The target is a heavy-metal-associated domain-containing protein from a Gemmatimonadaceae bacterium.

Target sequence: MPRFVTVARIAGMRSVHCTRAVYTALASLEGVATVDVVIGQATIEHDGRATEPAIRGGVELAGYELLETSEERQRTLPLL

Starting binder: SFEAAKRAVEDYADASFREAQRELALIKRLSRSGIMSPGEAEERIKALVRAVRAEYDKADRIMEEIERLERLH

Predicted structure:
């Protein structure tokens, strides 16, 4: 069960097609449950192992630059 | 037609991405089971990400050229 959400801001993404390389790199990281990527930003649900250095490594592997991250411990969510 | 050419590029890019996701899933499965070493998994993932980037860079360039030609008509 993911306990954290990290939002990563990413420089250098110029088209919607860039998002797939970033997705692939971030989805490969240990502890990641879901990744959502749009131009300029990735949102990562994880168990705490997707640290800023790990995310930076993935973003740089995809060919882009990590600008900043913001991590939040996930609150209890309503059942749907 | 320009529409047919654009569709072909999108179909190519979609197929390439689906194949990459299947390969990522396989690498992760082999690594978790101990068949593939962590070092080999890391190298295979790096190569996969670079390949995904390269295929989309190519698709983007082709799409831009099609759109450029369309504007001239």
């Amino acid at each position: 069960m993911p306990r954290f959400v990290t939002v990563a801001r990413i420089a250098g993404m110029r088209s919607v097609h860039c998002t797939r390389a970033v997705y692939t790199a971030l989805a490969s990281l240990e502890g990641v449950a879901t990744v959502d990527v749009v131009i300029g930003q990735a949102t990562i649900e994880h168990d705490g192992r997707a640290t800023e250095p790990a995310i930076r490594g993935g973003v740089e592997l995809a060919g882009y630059e990590l600008l900043e991250t913001s991590e939040e411990r996930q609150r209890t969510l309503p059942l749907l | 037609s320009f529409e047919a050419a654009k569709r072909a590029v999108e179909d190519y890019a979609d197929a390439s991405f689906r194949e990459a996701q299947r390969e990522l899933a396989l690498i992760k499965r082999l690594s978790r089971s101990g068949i593939m070493s962590p070092g080999e998994a890391e190298e295979r993932i790096k190569a996969l990400v670079r390949a995904v980037r390269a295929e989309y860079d190519k698709a983007d360039r082709i799409m831009e050229e099609i759109e450029r030609l369309e504007r001239l008509h």

All structures and binding outcomes here are computed predictions, and none has been measured in an experiment.

## Mutant 1: A59→L

A59→L scores above the starting design and becomes the reference. Neither side chain, on the binder's second helix, keeps steady contact with the target, so the contacts do not explain the gain.

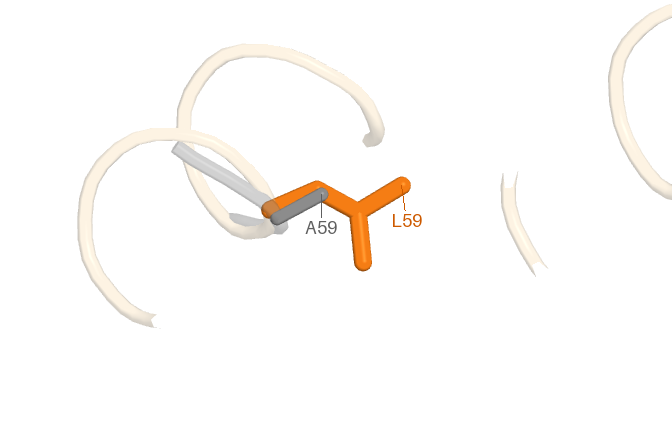
A59→L, with the old side chain gray and the new one orange; target residues, blue in these close-ups, are too distant to appear. Here and below, any dashes link polar atoms that lie close in one sampled model; only those that persist from model to model count as bonds in the text.

## Mutant 2: K58→R

K58→R scores level with the reference, which stays. The edit keeps the positive charge, and neither residue steadily engages the target.

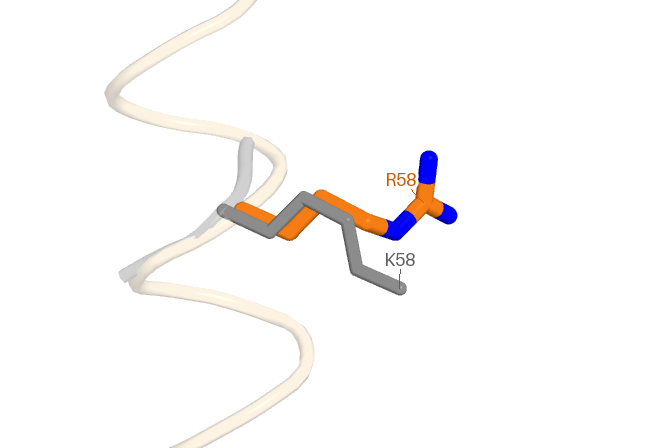
K58→R, with no target residue near enough to draw.

## Mutant 3: F17→E + Y56→F

F17→E + Y56→F scores far below the reference. On the first helix, binder F17 lies against target R20 and Y23, whereas glutamate reaches only R20. Phenylalanine at 56 still meets target H17 and R20 but lacks the hydroxyl that bonded to R20. Binder A13 also loses its backbone hydrogen bond to that arginine. Either edit could be responsible.

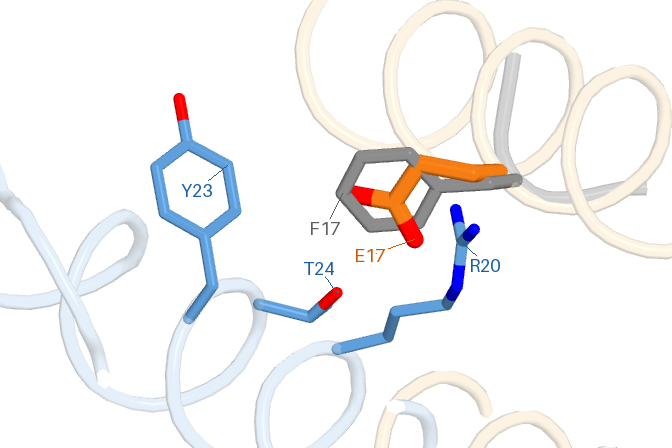
F17→E beside target R20, Y23 and T24.

## Mutant 4: Q21→Y + Y56→E

With Q21→Y + Y56→E, the mutant scores about even with the reference and is not kept. Binder Y21 retains contact with target Y23 but gives up glutamine's hydrogen bond to target T24. E56 hydrogen-bonds to target Y64 and the backbone of target R20 and A21. A carboxylate suits the exposed amides near a helix's start, so a gain here may offset a loss at 21.

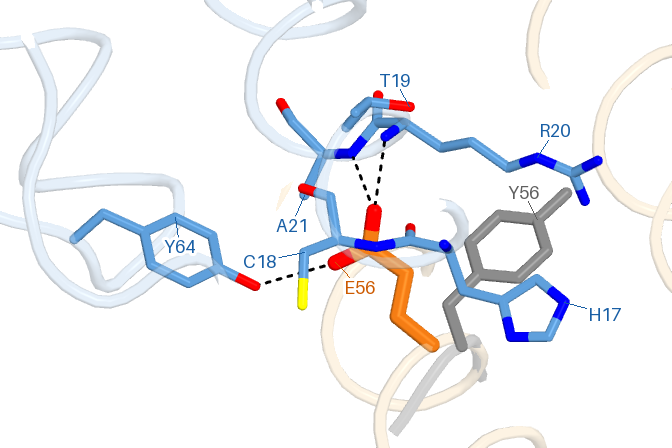
Y56→E among target H17, C18, T19, R20, A21 and Y64.

## Mutant 5: L24→F + D60→H

L24→F + D60→H falls far below the reference. Binder L24 normally rests against target A27 and S28, while binder D60 hydrogen-bonds to target S15 and touches H17. The mutant has no reliably predicted binding arrangement, so crowding at 24 and loss of the carboxylate at 60 remain only possible causes.

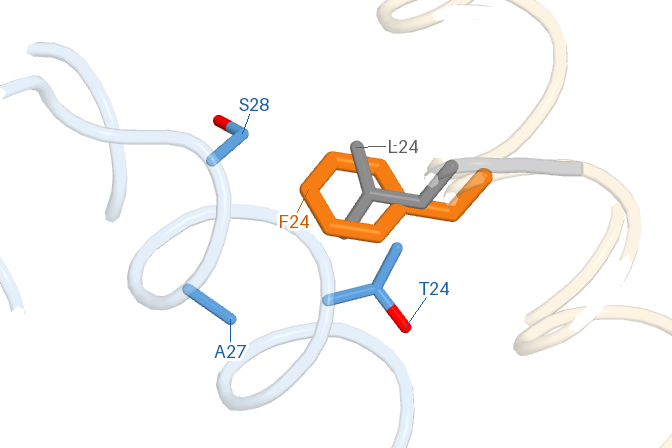
L24→F near target T24, A27 and S28.

## Mutant 6: L48→Y

L48→Y also scores far below the reference. Leucine on the binder's second helix sits against target T24, and with tyrosine the complex cannot be modelled with confidence. The larger, more polar ring probably fits this spot poorly.

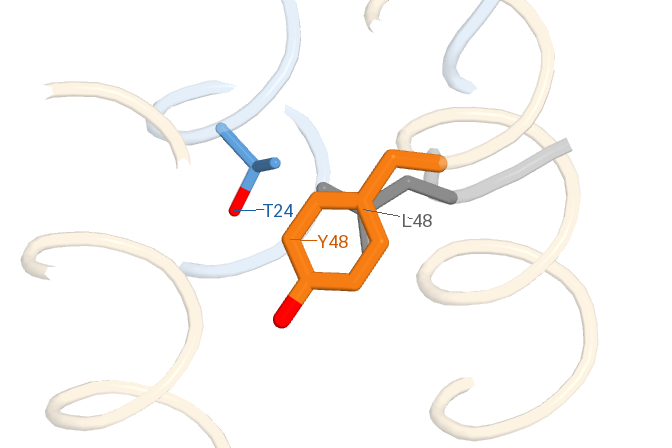
L48→Y next to target T24.

## Mutant 7: Q21→T

Q21→T scores below the reference. Binder Q21 touches target Y23 and hydrogen-bonds to target T24, but threonine holds neither contact. It is probably too short, since the longer tyrosine could still reach Y23.

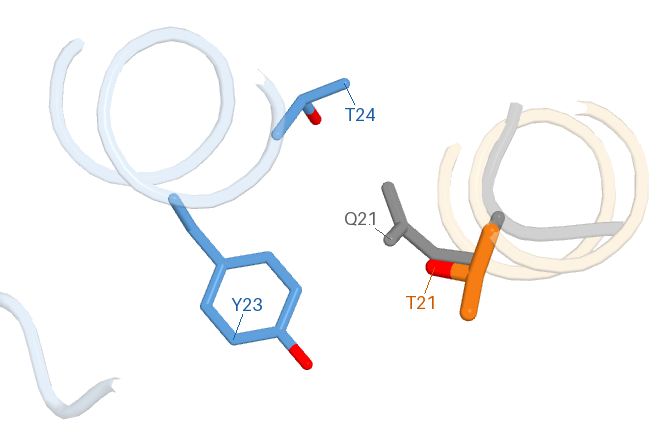
Q21→T opposite target Y23 and T24.

## Mutant 8: L24→R + D60→N

The pair L24→R + D60→N lands far below the reference. Arginine keeps leucine's partners and adds target T24, but asparagine loses hold of target S15 and H17. The binder shifts, separating its Y56 from target R20 and breaking the hydrogen bond from its K28 to the target A27 backbone. Both added bulk and altered charge could contribute.

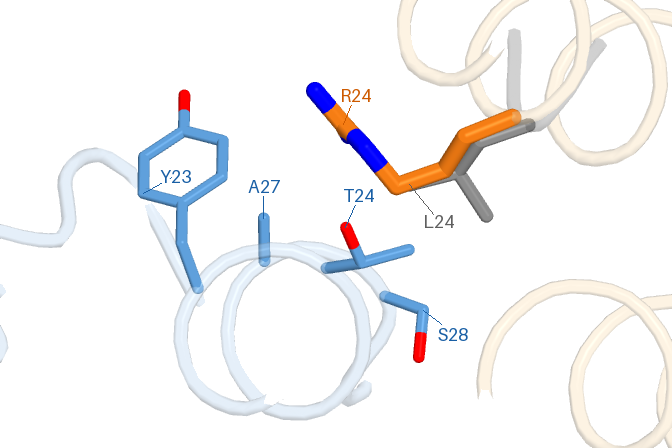
L24→R alongside target Y23, T24, A27 and S28.

## Mutant 9: L59→I

L59→I scores on a par with the reference, so leucine stays. Isoleucine touches target H17, while neighbouring binder D60 stops nestling against that ring. The two similar hydrophobic side chains appear to serve equally well.

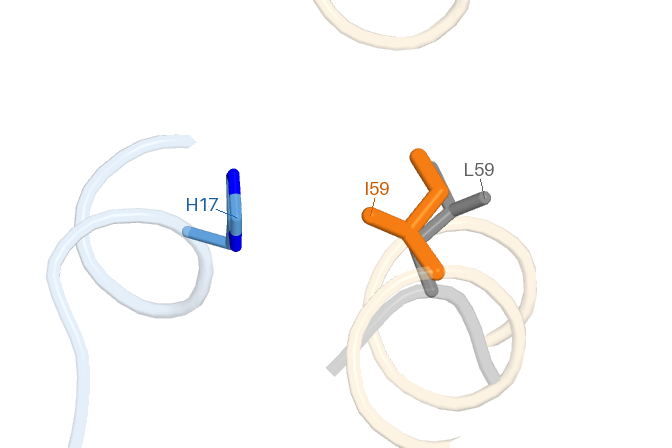
L59→I beside target H17.

## Mutant 10: L24→I + Y56→W

L24→I + Y56→W scores far below the reference. Isoleucine trades target A27 for T24. Tryptophan adds contact with target A21 but lacks tyrosine's hydrogen bond to target R20. Binder Q21 and L48 both lose their interactions with target T24, suggesting that one or both new shapes disturb the middle of the interface.

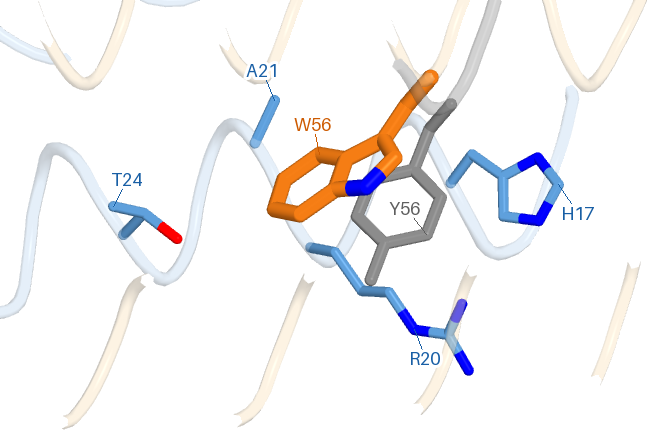
Y56→W with target H17, R20, A21 and T24.

## Mutant 11: Y56→K

Y56→K leaves the mutant far below the reference. Lysine meets target H17 and C18 but abandons R20. Its positive charge is probably unwelcome near that arginine and the start of a target helix, where glutamate found hydrogen bonds.

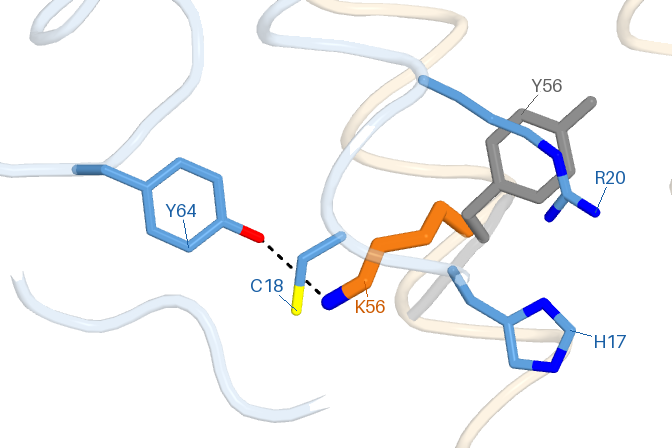
Y56→K among target H17, C18, R20 and Y64.

## Mutant 12: F17→Y + K46→R

F17→Y + K46→R comes in below the reference. Binder R46 touches target L61 just as lysine did. Binder Y17 keeps target R20 but loses Y23, and binder L24 parts from target A27. The added hydroxyl may displace the ring, although the edits are not tested separately.

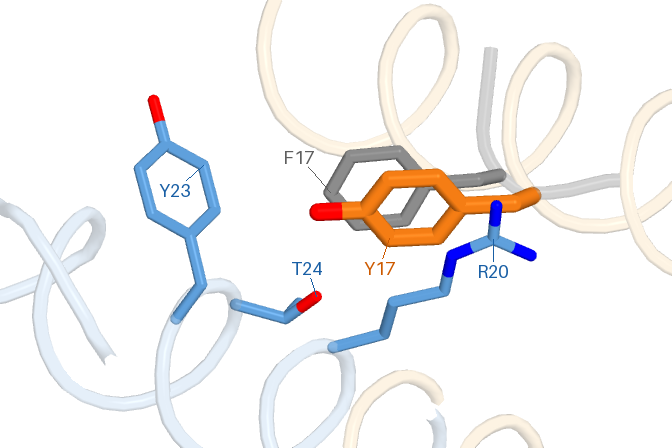
F17→Y near target R20, Y23 and T24.

## Mutant 13: E10→Q + Y56→K

E10→Q + Y56→K scores far below the reference. In the reference, binder E10 hydrogen-bonds to target H17, but the mutant yields no dependable complex to compare. Y56→K is already very costly alone, so this says little about glutamine at 10.

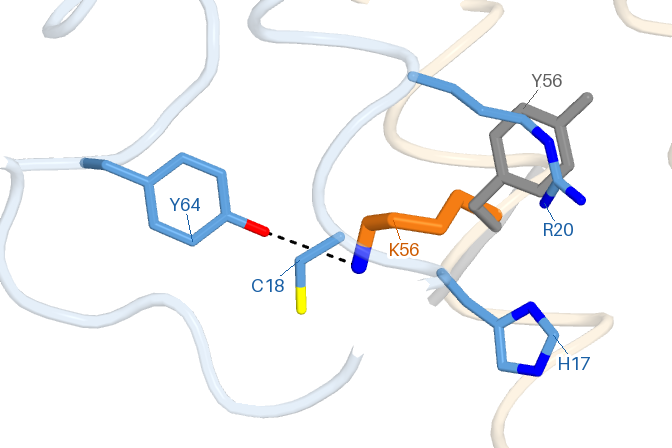
Y56→K, here paired with E10→Q, near target H17, C18, R20 and Y64.

## Mutant 14: R50→P

R50→P scores below the reference. Proline preserves arginine's contact with target L61, yet binder Y56 loses its hydrogen bond to target R20. Lacking a backbone amide hydrogen, proline may distort the second helix.

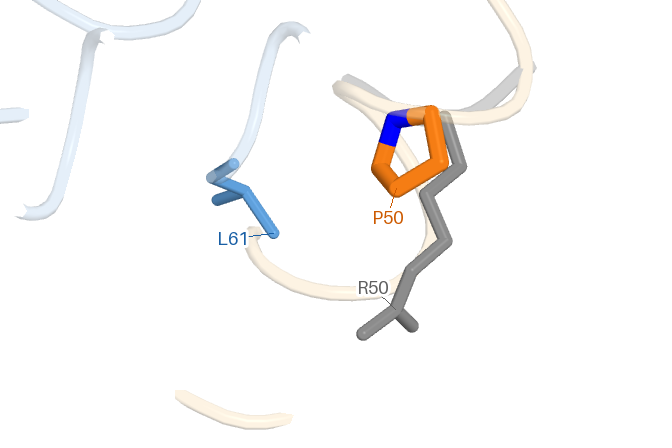
R50→P beside target L61.

## Mutant 15: A13→W

For A13→W, the score is about the same, and the reference stands. Tryptophan covers target H17 and R20, replacing alanine's backbone hydrogen bond to R20. Meanwhile, binder Y56 leaves R20 for target C18, and binder D60 loses its bond to target S15. The gains and losses seem to cancel.

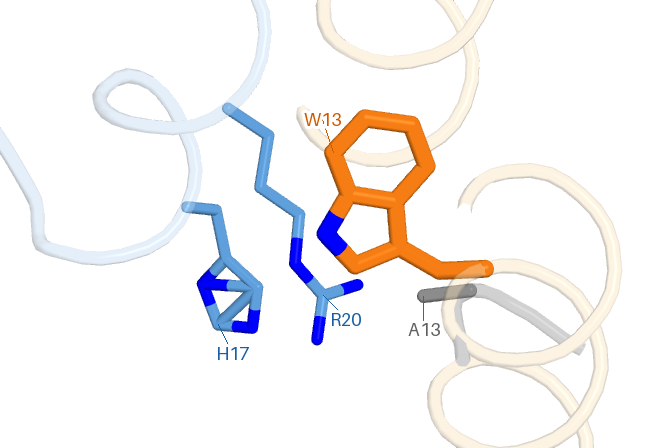
A13→W against target H17 and R20.

## Mutant 16: F17→S

F17→S drops far below the reference. Serine touches target R20 but not Y23, and the hydrogen bonds from binder A13 and Y56 to R20 disappear. Phenylalanine probably both covers Y23 and steadies the arginine. Every replacement tried at 17 loses Y23.

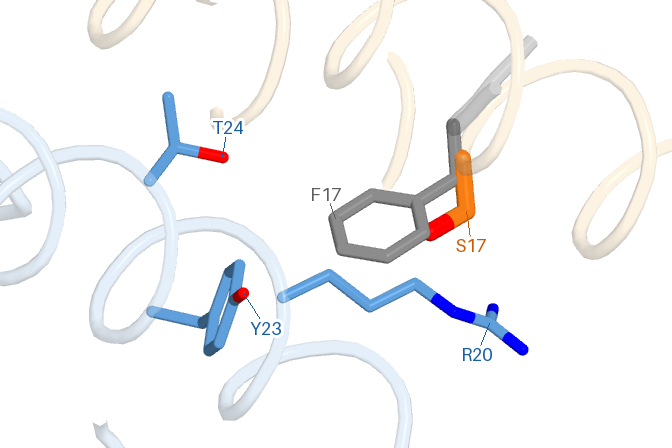
F17→S facing target R20, Y23 and T24.

## Mutant 17: R53→M

R53→M scores far below the reference. Binder R53 hydrogen-bonds to the backbone of target A62, at a helix end, and leans on target Y64. Methionine touches target A21 and A62 but cannot donate that bond, and binder R50 leaves target L61. The carbonyls at this helix end likely favor a positively charged donor.

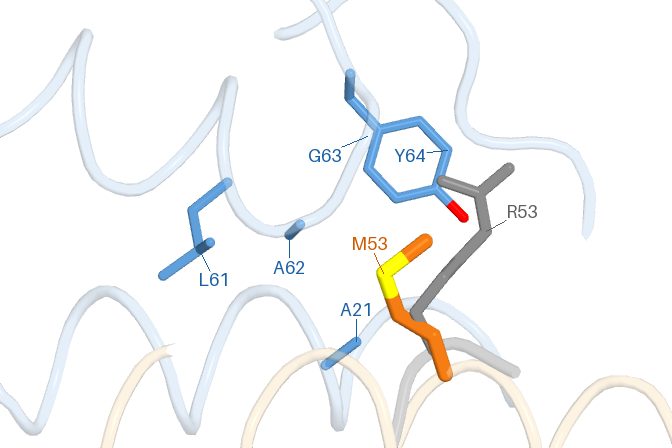
R53→M among target A21, L61, A62, G63 and Y64.

## Mutant 18: S31→D + Y56→G

S31→D + Y56→G scores far above the reference and replaces it. Position 31, on the first helix, has no steady target contact before or after. Glycine gives up tyrosine's interactions with target R20 and only grazes target H17, while binder L59 now settles against H17. Removing the ring may allow a closer fit, but neither edit is tested alone, so the credit cannot be assigned.

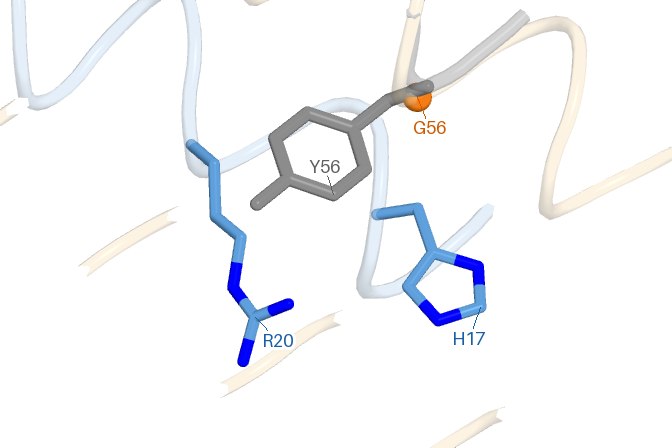
Y56→G beside target H17 and R20.

## The resulting design

The best design carries S31→D + Y56→G + A59→L. It scores far above the start, with a confidently predicted interface.

Final binder: SFEAAKRAVEDYADASFREAQRELALIKRLDRSGIMSPGEAEERIKALVRAVRAEGDKLDRIMEEIERLERLH

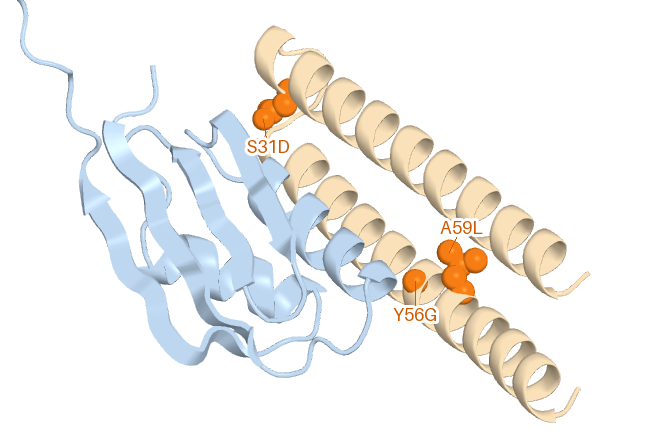
The final complex, with the target pale blue, the binder pale orange and side chains that differ from the start as orange spheres.

## What the target wants

The predictions favor two binder helices with a largely nonpolar contact face. Binder F17 covers target R20 and Y23, while L24, I45, L48, V49 and V52 supply aliphatic side chains along the target helix from R20 to S28. Binder V49 also reaches target L61 and A62.

Polar groups complete the modelled fit. Binder D14 forms a salt bridge with target R20, and Q21 has the length to hydrogen-bond to target T24. Binder R53 bonds to target Y64 and the backbone of A62 and G63. Around target H17, the favored arrangement has acidic binder residues at 10 and 60, leucine at 59 and glycine at 56, the last tested only with aspartate at 31.

The predictions disfavor serine at binder position 17, threonine at 21, tyrosine at 48, proline at 50, methionine at 53 and lysine at 56. Replacing binder L24 or D60 also looks risky, though the evidence comes only from paired edits.